# Minibinder variants against catechol 2,3-dioxygenase

The target is catechol 2,3-dioxygenase from Actinomycetota.

Target sequence: MRNLDGAHMRLARPTRDMDAAVRFWVDGLGMTLQGRKLEDGAPYAELAFVGWPEAAWHLEIVKDAVVSPNPTEEDLLVLYLAGPIDEALIGRIKAAGGAAVEARNPYWNEHGVTVEDPDGYRLVLSTRDWS

Starting binder sequence: SLAEELLEEGYTPSMTVLEKKKGKYYVVVGAKSEDGELKIAVVKYPEEEEDKAYDLFEELARASVGKLSSEDLKKLLEYVKSL

This is the structural model for those sequences.
Amino acid sequence: MRNLDGAHMRLARPTRDMDAAVRFWVDGLGMTLQGRKLEDGAPYAELAFVGWPEAAWHLEIVKDAVVSPNPTEEDLLVLYLAGPIDEALIGRIKAAGGAAVEARNPYWNEHGVTVEDPDGYRLVLSTRDWS
Amino acid sequence: SLAEELLEEGYTPSMTVLEKKKGKYYVVVGAKSEDGELKIAVVKYPEEEEDKAYDLFEELARASVGKLSSEDLKKLLEYVKSL
Repeated sequence: MRNLDGAHMRLARPTRDMDAAVRFWVDGLGMTLQGRKLEDGAPYAELAFVGWPEAAWHLEIVKDAVVSPNPTEEDLLVLYLAGPIDEALIGRIKAAGGAAVEARNPYWNEHGVTVEDPDGYRLVLSTRDWS
Repeated sequence: SLAEELLEEGYTPSMTVLEKKKGKYYVVVGAKSEDGELKIAVVKYPEEEEDKAYDLFEELARASVGKLSSEDLKKLLEYVKSL
């Protein structure tokens, strides 16, 4: 067992539309689509693994017959980028089905850009450094 | 392992698919060479070996560090559809 502070993190989320979700994270954010589980007889119809292979985390996106996305404005994934947010990145996110939104906490507006994926999950692209 | 064999042959695993069809599990991995050639490898499991199929799927997905073009992804998914 490795130490908890060195663990690789998986964040799992439902989606209403697998193709839309994958497009947002892969085409918008530049992640790699590492795996897809297509048809099965279980309650989950589809599954995708997306991420940056060198990162200590990835997303598991699940299309589920009985569970739908229900994010709040405070369910945030925050990426600390330690610099200004490239307008070209925002453009790619919007083209990939994302939307820039005003964050509920103005701190995030002052220090970054908040976007929603197609299921309403919020991602903060922060100009701050947390390292 | 299949990921190691592909790497030794010059192919980087790039995307892995798990498909269930007519009581069988297929684990399919697309791997790319530096020259841009796509290789597709498949492992088949009987229905009662679902755990083994899922374990291989996760192992190969984790090893899938390459990136497929839209065209290569379409080829991979069409191969899976044809099984």

All structures and binding outcomes below are computational predictions, and none has been measured.

## 1. E19H and E58D

The variant carrying E19H and E58D ranks far lower than the starting design, which remains the incumbent. In the binder's second helix, Glu58 forms a salt bridge with target Arg10 and packs against target Phe49, whereas the shorter Asp58 scarcely reaches either. On the binder's first strand, His19 gains a hydrogen bond to the backbone of target Leu38. The lost salt bridge plausibly outweighs this, although the mutations are not separated.

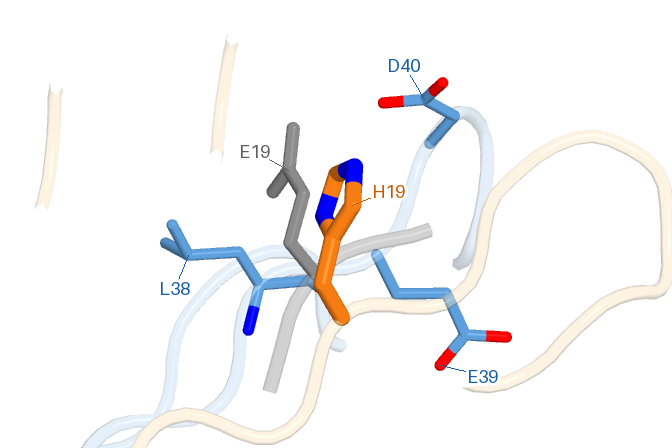
E19H beside target Leu38, Glu39 and Asp40, with the old side chain in gray, the new one in orange and target residues in blue. Only one of the repeated predictions is pictured each time, with dashes for its possible hydrogen bonds; the description keeps to bonds found in a majority of the models.

## 2. E58R, V65A and L73M

Together, E58R, V65A and L73M are expected to reduce affinity sharply. Binder Arg58 places a positive charge near target Arg10, giving up the salt bridge and the Phe49 packing. Ala65 keeps the loop's contact with target Pro53, and Met73, like the leucine, only grazes target Leu33. Position 58 is again the likeliest cause, suggesting that both reach and negative charge matter there.

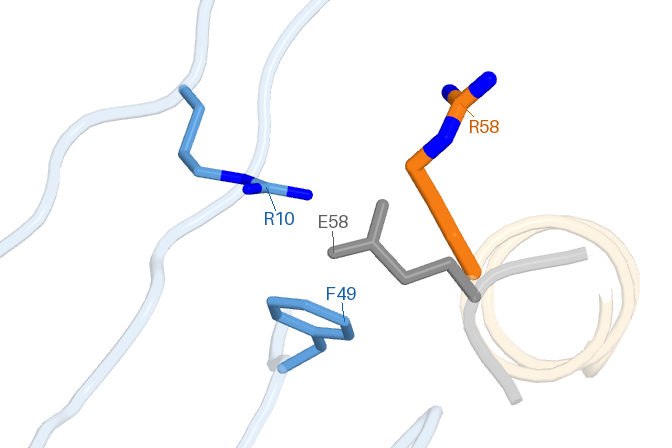
E58R with target Arg10 and Phe49.

## 3. T16E and L77F

With T16E and L77F, the design ranks far lower than the incumbent. Binder Thr16 pairs backbone to backbone with target Gln34 and Arg36, but Glu16 keeps only the Arg36 link. Binder Ala61 and Ser64 also lose their backbone hydrogen bonds to Gln34. In the third helix, Phe77 gains packing against Arg36. Threonine's β-branched side chain favors strand geometry, so replacing it may loosen the arrangement around Gln34.

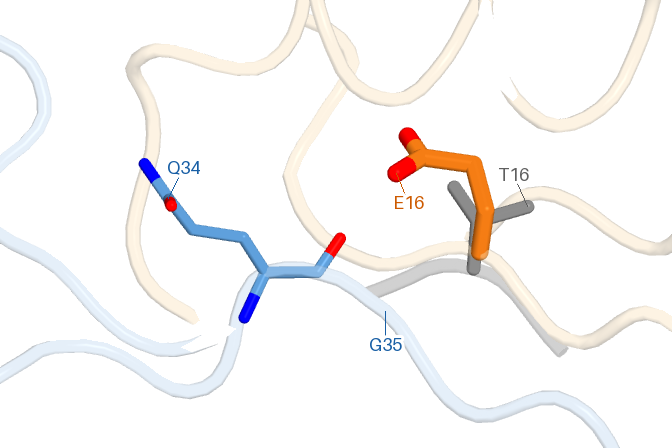
T16E with target Gln34 and Gly35.

## 4. M15L

M15L ranks higher and becomes the incumbent. On the binder's first strand, Met15 lies against target Leu33, Gly35 and Arg36, while Leu15 lies against Leu33, Gln34 and Gly35. The position stays hydrophobic, but the more compact, less flexible leucine may fit this stretch of target strand more closely.

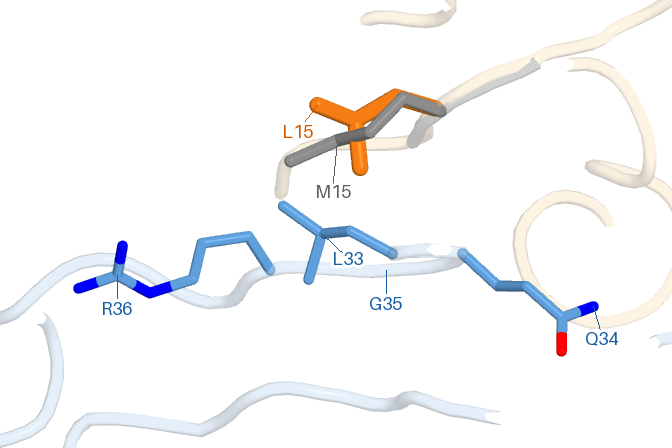
M15L with target Leu33, Gln34, Gly35 and Arg36.

## 5. L15M, L18F and K20L

A large reduction in affinity is expected from L15M, L18F and K20L. The restored binder Met15 finds no stable contact. Phe18 rests on target Arg36 and Leu38, but loses the backbone hydrogen bonds that Leu18 makes to them, along with its Lys37 packing. Leu20 largely gives up the lysine's contact with target Asp40, and binder Ala61 loses its bond to Gln34. Disrupted strand pairing probably adds to the cost of reversing M15L.

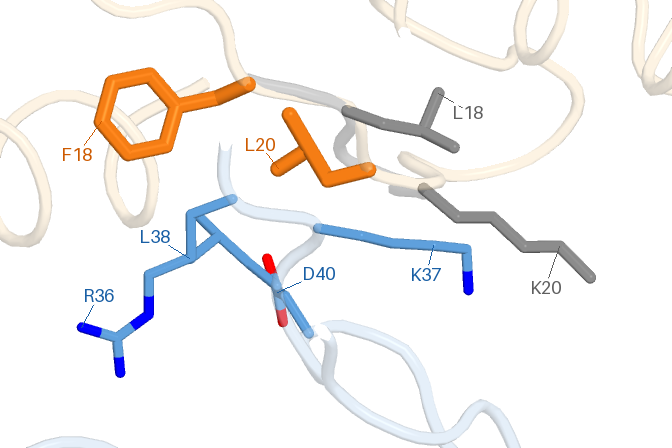
L18F and K20L with target Arg36, Lys37, Leu38 and Asp40.

## 6. L73E and L77F

The pair L73E and L77F ranks higher and is carried forward. Neither leucine, both in the binder's third helix, holds a persistent contact in the incumbent. Glu73 only brushes target Leu33, but Phe77 packs against target Arg36, whose long side chain suits an aromatic ring. Binder Glu50, Asp51 and Tyr54 also engage target Tyr44. Since variant 3 has the same Phe77 contact, its decline more likely reflects T16E.

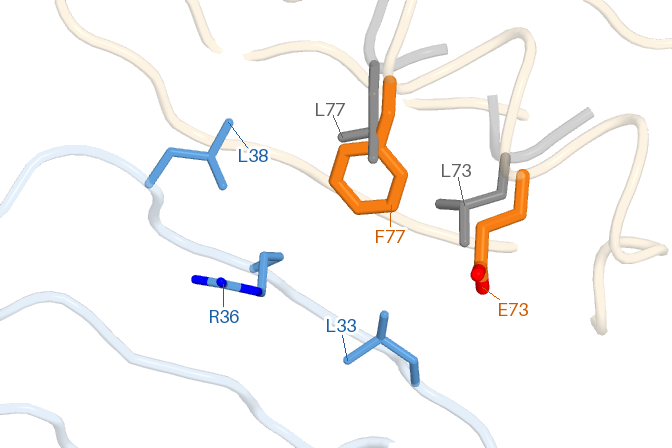
L77F and L73E with target Leu33, Arg36 and Leu38.

## 7. L15M and T16I

Combining L15M with T16I gives a variant that ranks far lower. Binder Met15 retains only target Leu33 of the leucine's partners, and Ile16 loses the backbone bond to target Gln34, as Glu16 does. Binder Asp51 and Tyr54 also release Tyr44. Isoleucine is β-branched like threonine, so branching alone appears insufficient at position 16, though the accompanying reversion clouds the comparison.

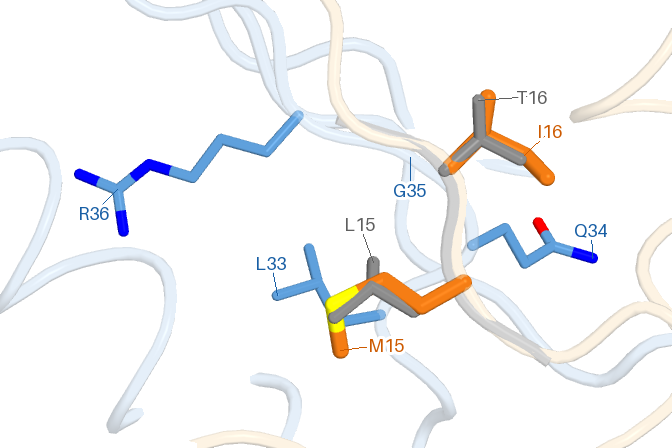
L15M and T16I with target Leu33, Gln34, Gly35 and Arg36.

## 8. K20R, V65I and E73V

K20R, V65I and E73V are expected to reduce affinity. Binder Arg20 lies against target Asp40 where the lysine meets Glu39, Ile65 stays on target Pro53, and Val73 loses a marginal contact with Leu33. These local changes explain little. The clearer difference lies elsewhere, as binder Glu50, Asp51 and Tyr54 all disengage from target Tyr44.

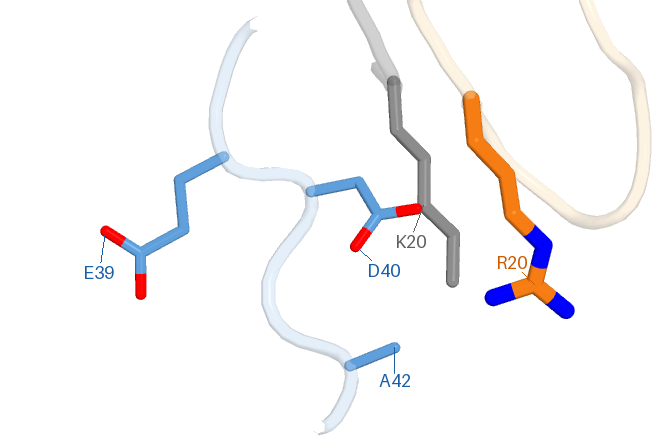
K20R with target Glu39, Asp40 and Ala42.

## 9. E19T, E50F and G66Q

The variant with E19T, E50F and G66Q ranks higher and replaces the incumbent. Binder Thr19 keeps the packing on target Leu38 while removing a negative charge close to target Glu39. In the second helix, Phe50 lies against target Lys37, whereas the glutamate contacts Tyr44. Gln66 makes no lasting contact, but neighboring Lys67 gains packing on target Thr32.

Binder Asp51 and Tyr54 leave Tyr44 here too, so those contacts appear dispensable. Relief of repulsion and aromatic packing along the lysine's hydrocarbon chain are both plausible contributors to the gain.

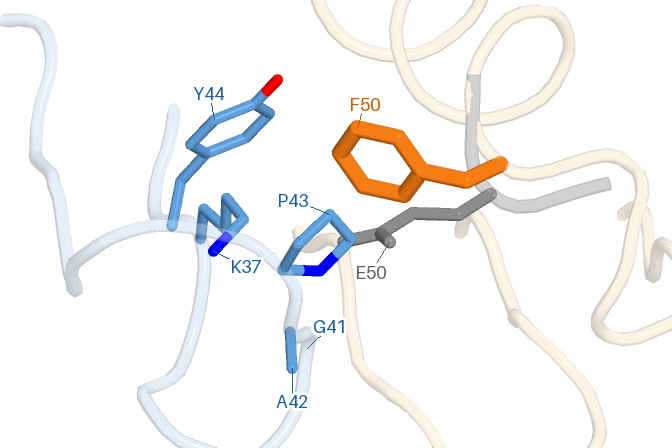
E50F with target Lys37, Gly41, Ala42, Pro43 and Tyr44.

## 10. L18T

L18T ranks about level with the incumbent, and Leu18 is retained. Binder Thr18 preserves the backbone hydrogen bonds to target Arg36 and Leu38 and the packing on Lys37. This position seems to contribute mainly through its backbone, tolerating a smaller, polar side chain provided that the strands stay paired.

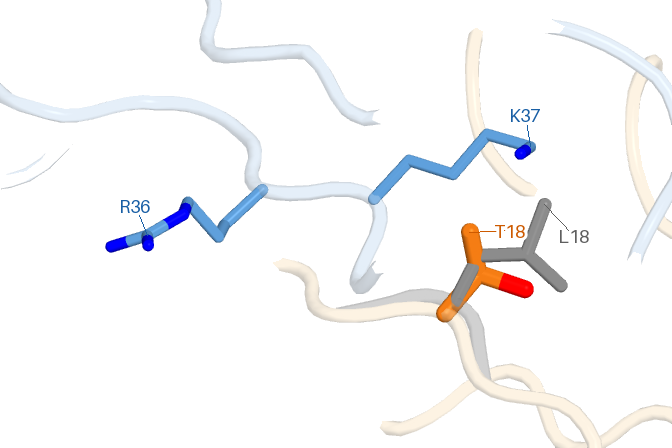
L18T with target Arg36 and Lys37.

## 11. S64Q

On its own, S64Q is expected to reduce affinity greatly. Ser64, in the loop after the binder's second helix, packs against target Gln34 and hydrogen-bonds to it through the backbone. Gln64 does neither and only skims target Pro53. Binder Ala61 also loses its bond to Gln34, and Lys67 its bond to the backbone of target Met31. The longer side chain probably cannot be accommodated without shifting the loop.

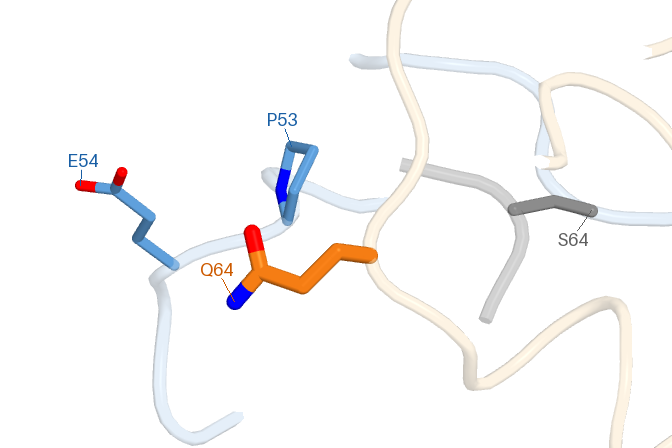
S64Q with target Pro53 and Glu54, with the old binder superimposed on the new pose.

## 12. L18I, K20A and V65T

L18I, K20A and V65T together rank lower. Binder Ile18 keeps the leucine's contacts, and Ala20 gains a backbone hydrogen bond to target Glu39. The more polar Thr65 nearly loses target Pro53, and binder Ala61 and Ser64 lose their bonds to Gln34. A loosened loop could account for the decline, despite new packing of binder Tyr54 on target Tyr44 and Phe77 on Leu38.

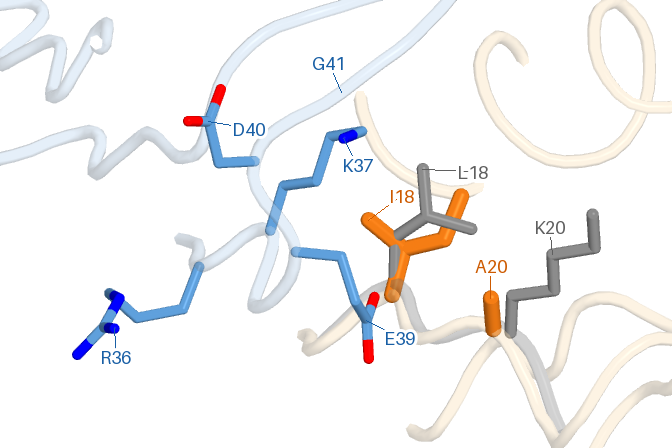
L18I and K20A with target Arg36, Lys37, Glu39, Asp40 and Gly41.

## 13. A61F and S64K

Introducing A61F and S64K yields a design that ranks far lower. Binder Phe61 contacts target Gln34, Phe49 and His58 but lacks the alanine's backbone bond to Gln34, while Lys64 has no stable partner. Binder Phe57 also comes off target Leu47, and Glu58 off Phe49. The added bulk may push the helix away, although the preceding S64Q result suggests that position 64 alone could explain the drop.

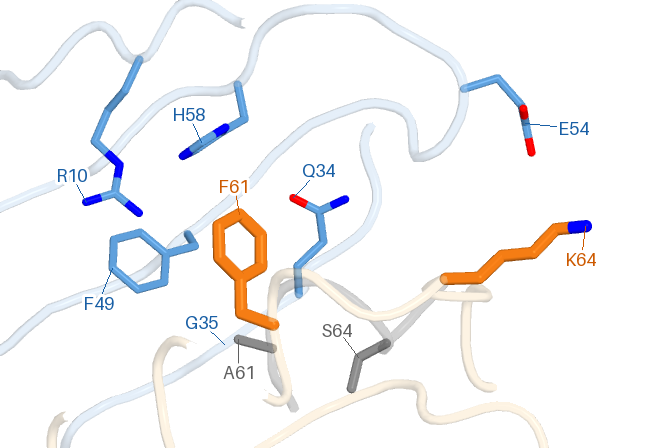
A61F and S64K with target Arg10, Gln34, Gly35, Phe49, Glu54 and His58.

## 14. F57I

The single mutation F57I is expected to reduce affinity. From the binder's second helix, Phe57 spans target Gly35, Arg36, Lys37, Leu47 and Phe49, whereas Ile57 reaches only Gly35. Binder Ala61 also trades its hydrogen bond to Gln34 for simple packing. Hydrophobicity alone seems inadequate here, since a broad ring can fill the space over the glycine and still reach the surrounding side chains.

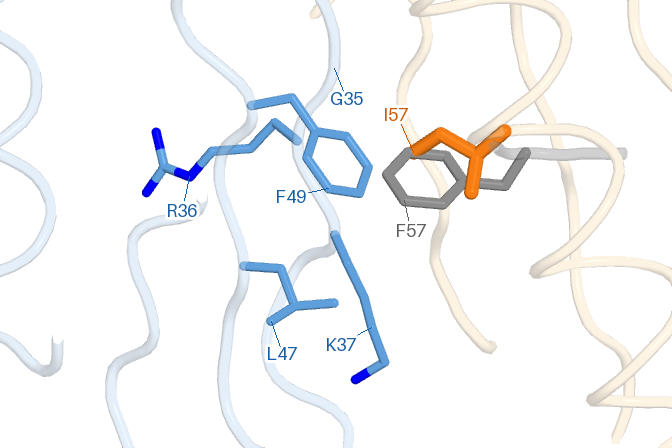
F57I with target Gly35, Arg36, Lys37, Leu47 and Phe49.

## 15. V17L, F50M and F57Y

A variant bearing V17L, F50M and F57Y ranks far lower. Binder Leu17 lies against target Arg36 in place of Leu38, and Met50 loses target Lys37. Tyr57 keeps Gly35, Arg36 and Phe49 and adds a hydrogen bond to the Arg36 backbone, but gives up Lys37 and Leu47. The new bond apparently fails to offset the lost packing, though no one mutation can be singled out.

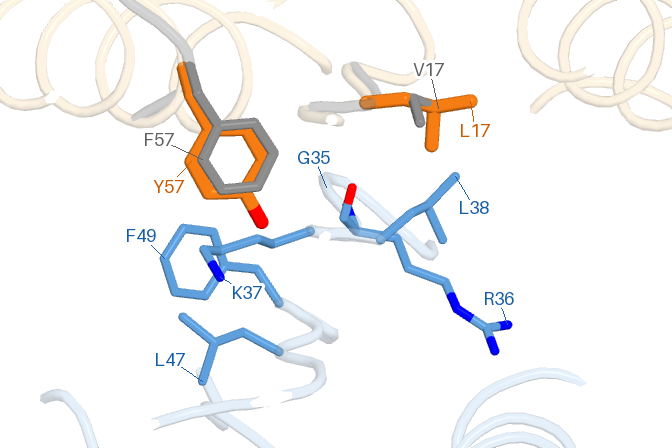
F57Y and V17L with target Gly35, Arg36, Lys37, Leu38, Leu47 and Phe49.

## 16. L15R, F50A and R62Q

L15R, F50A and R62Q are expected to reduce affinity substantially, and the binder adopts a different pose. Binder Arg15 exchanges the leucine's packing for a hydrogen bond to the backbone of target Gln34. Ala50 loses target Lys37, and Gln62 loses a faint contact with Gln34. Removing hydrophobic contacts from both strand and helix may destabilize the original placement, but the shift makes individual effects hard to read.

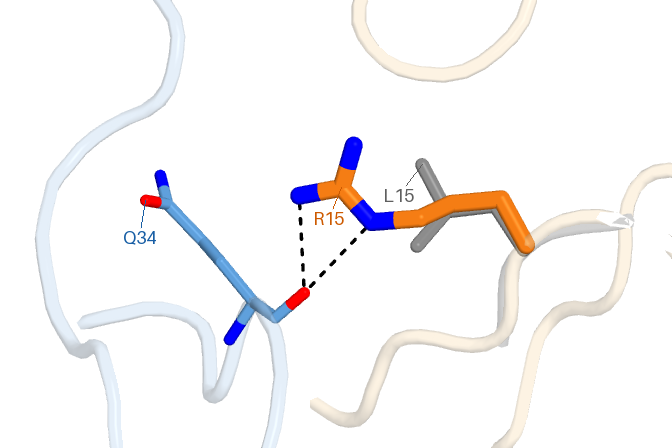
L15R with target Gln34, with the old binder superimposed on the new pose.

## 17. S64T

S64T ranks lower than the incumbent. Binder Thr64 still packs against target Gln34, but its backbone hydrogen bond is gone, as is that of binder Ala61. Even an added methyl group seems to disturb this close fit. The penalty is smaller than for glutamine, consistent with a site that has little spare room.

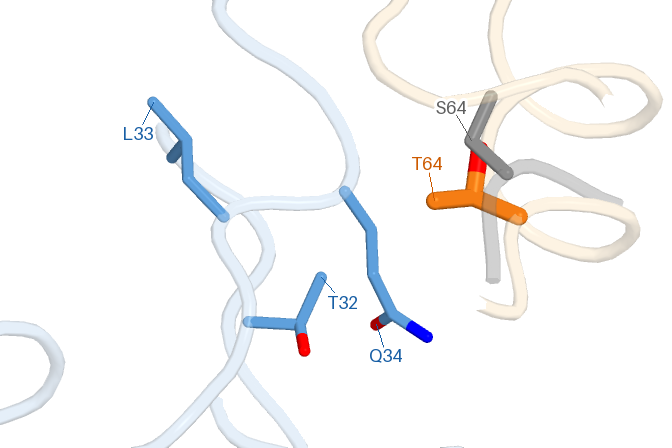
S64T with target Thr32, Leu33 and Gln34.

## 18. T19L and F50E

Reduced affinity is expected from T19L and F50E. Binder Leu19 keeps the contact with target Leu38, but Glu50 forms no steady interaction, despite being opposite in charge to target Lys37. Binder Lys67 loses Thr32, while Lys20 gains backbone bonds to target Leu38 and Asp40. The loss of Phe50 packing is a plausible cause, as in the methionine and alanine variants, though it is never isolated.

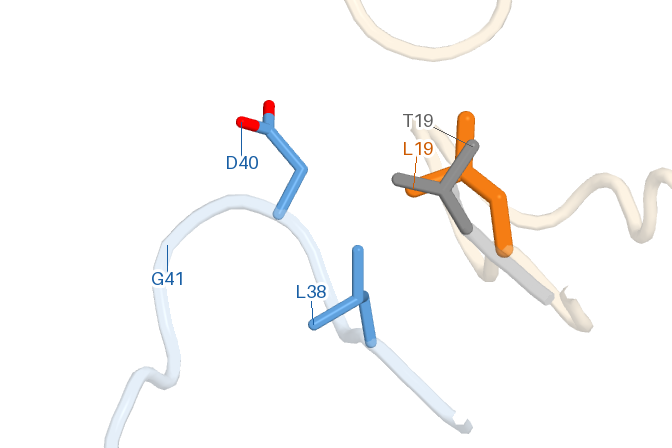
T19L with target Leu38, Asp40 and Gly41.

## The resulting design and what the target favors

Variant 9 is the best design overall, carrying M15L, E19T, E50F, G66Q, L73E and L77F. It ranks far higher than the starting design, and its interface is predicted with confidence.

Final binder sequence: SLAEELLEEGYTPSLTVLTKKKGKYYVVVGAKSEDGELKIAVVKYPEEEFDKAYDLFEELARASVQKLSSEDEKKLFEYVKSL

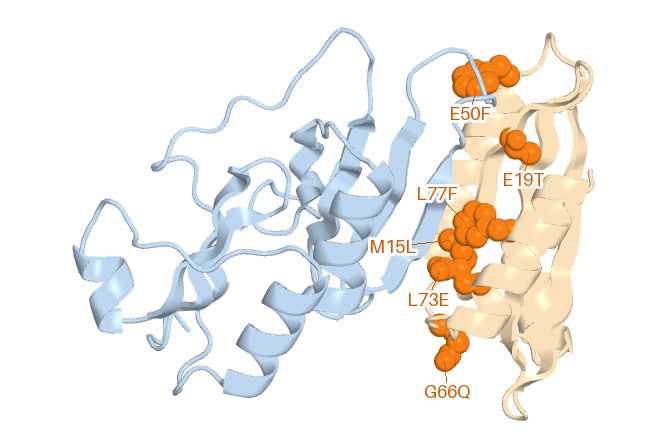
The whole final complex, with the target in pale blue, the binder in pale orange and side chains that differ from the start as orange spheres.

The predictions favor a binder strand whose backbone, at positions 16 and 18, pairs with target Gln34, Arg36 and Leu38. Leucine is preferred at 15 and threonine at 16, while 18 accepts leucine or threonine. Val17 and an uncharged Thr19 cover target Leu38 without placing an acid beside Glu39.

On the binder's helices, the predictions favor aromatic packing: Phe57 over the patch around target Gly35, Leu47 and Phe49, Phe50 and Tyr54 against Lys37, and Phe77 against Arg36. Support for Phe50 and Phe77 comes only from combined mutations. Glu58 supplies the reach and charge to meet target Arg10. Small residues at 61 and 64 appear to let the binder backbone hydrogen-bond to target Gln34, with hydrophobic Val65 resting on Pro53.

The changes to avoid, by these predictions, are enlarging Ser64 and replacing the Phe57 ring with a smaller aliphatic group. Combined variants also argue against bulk at 18 or 61, a charge at 15, replacing Thr16, and a shorter or positive side chain at 58.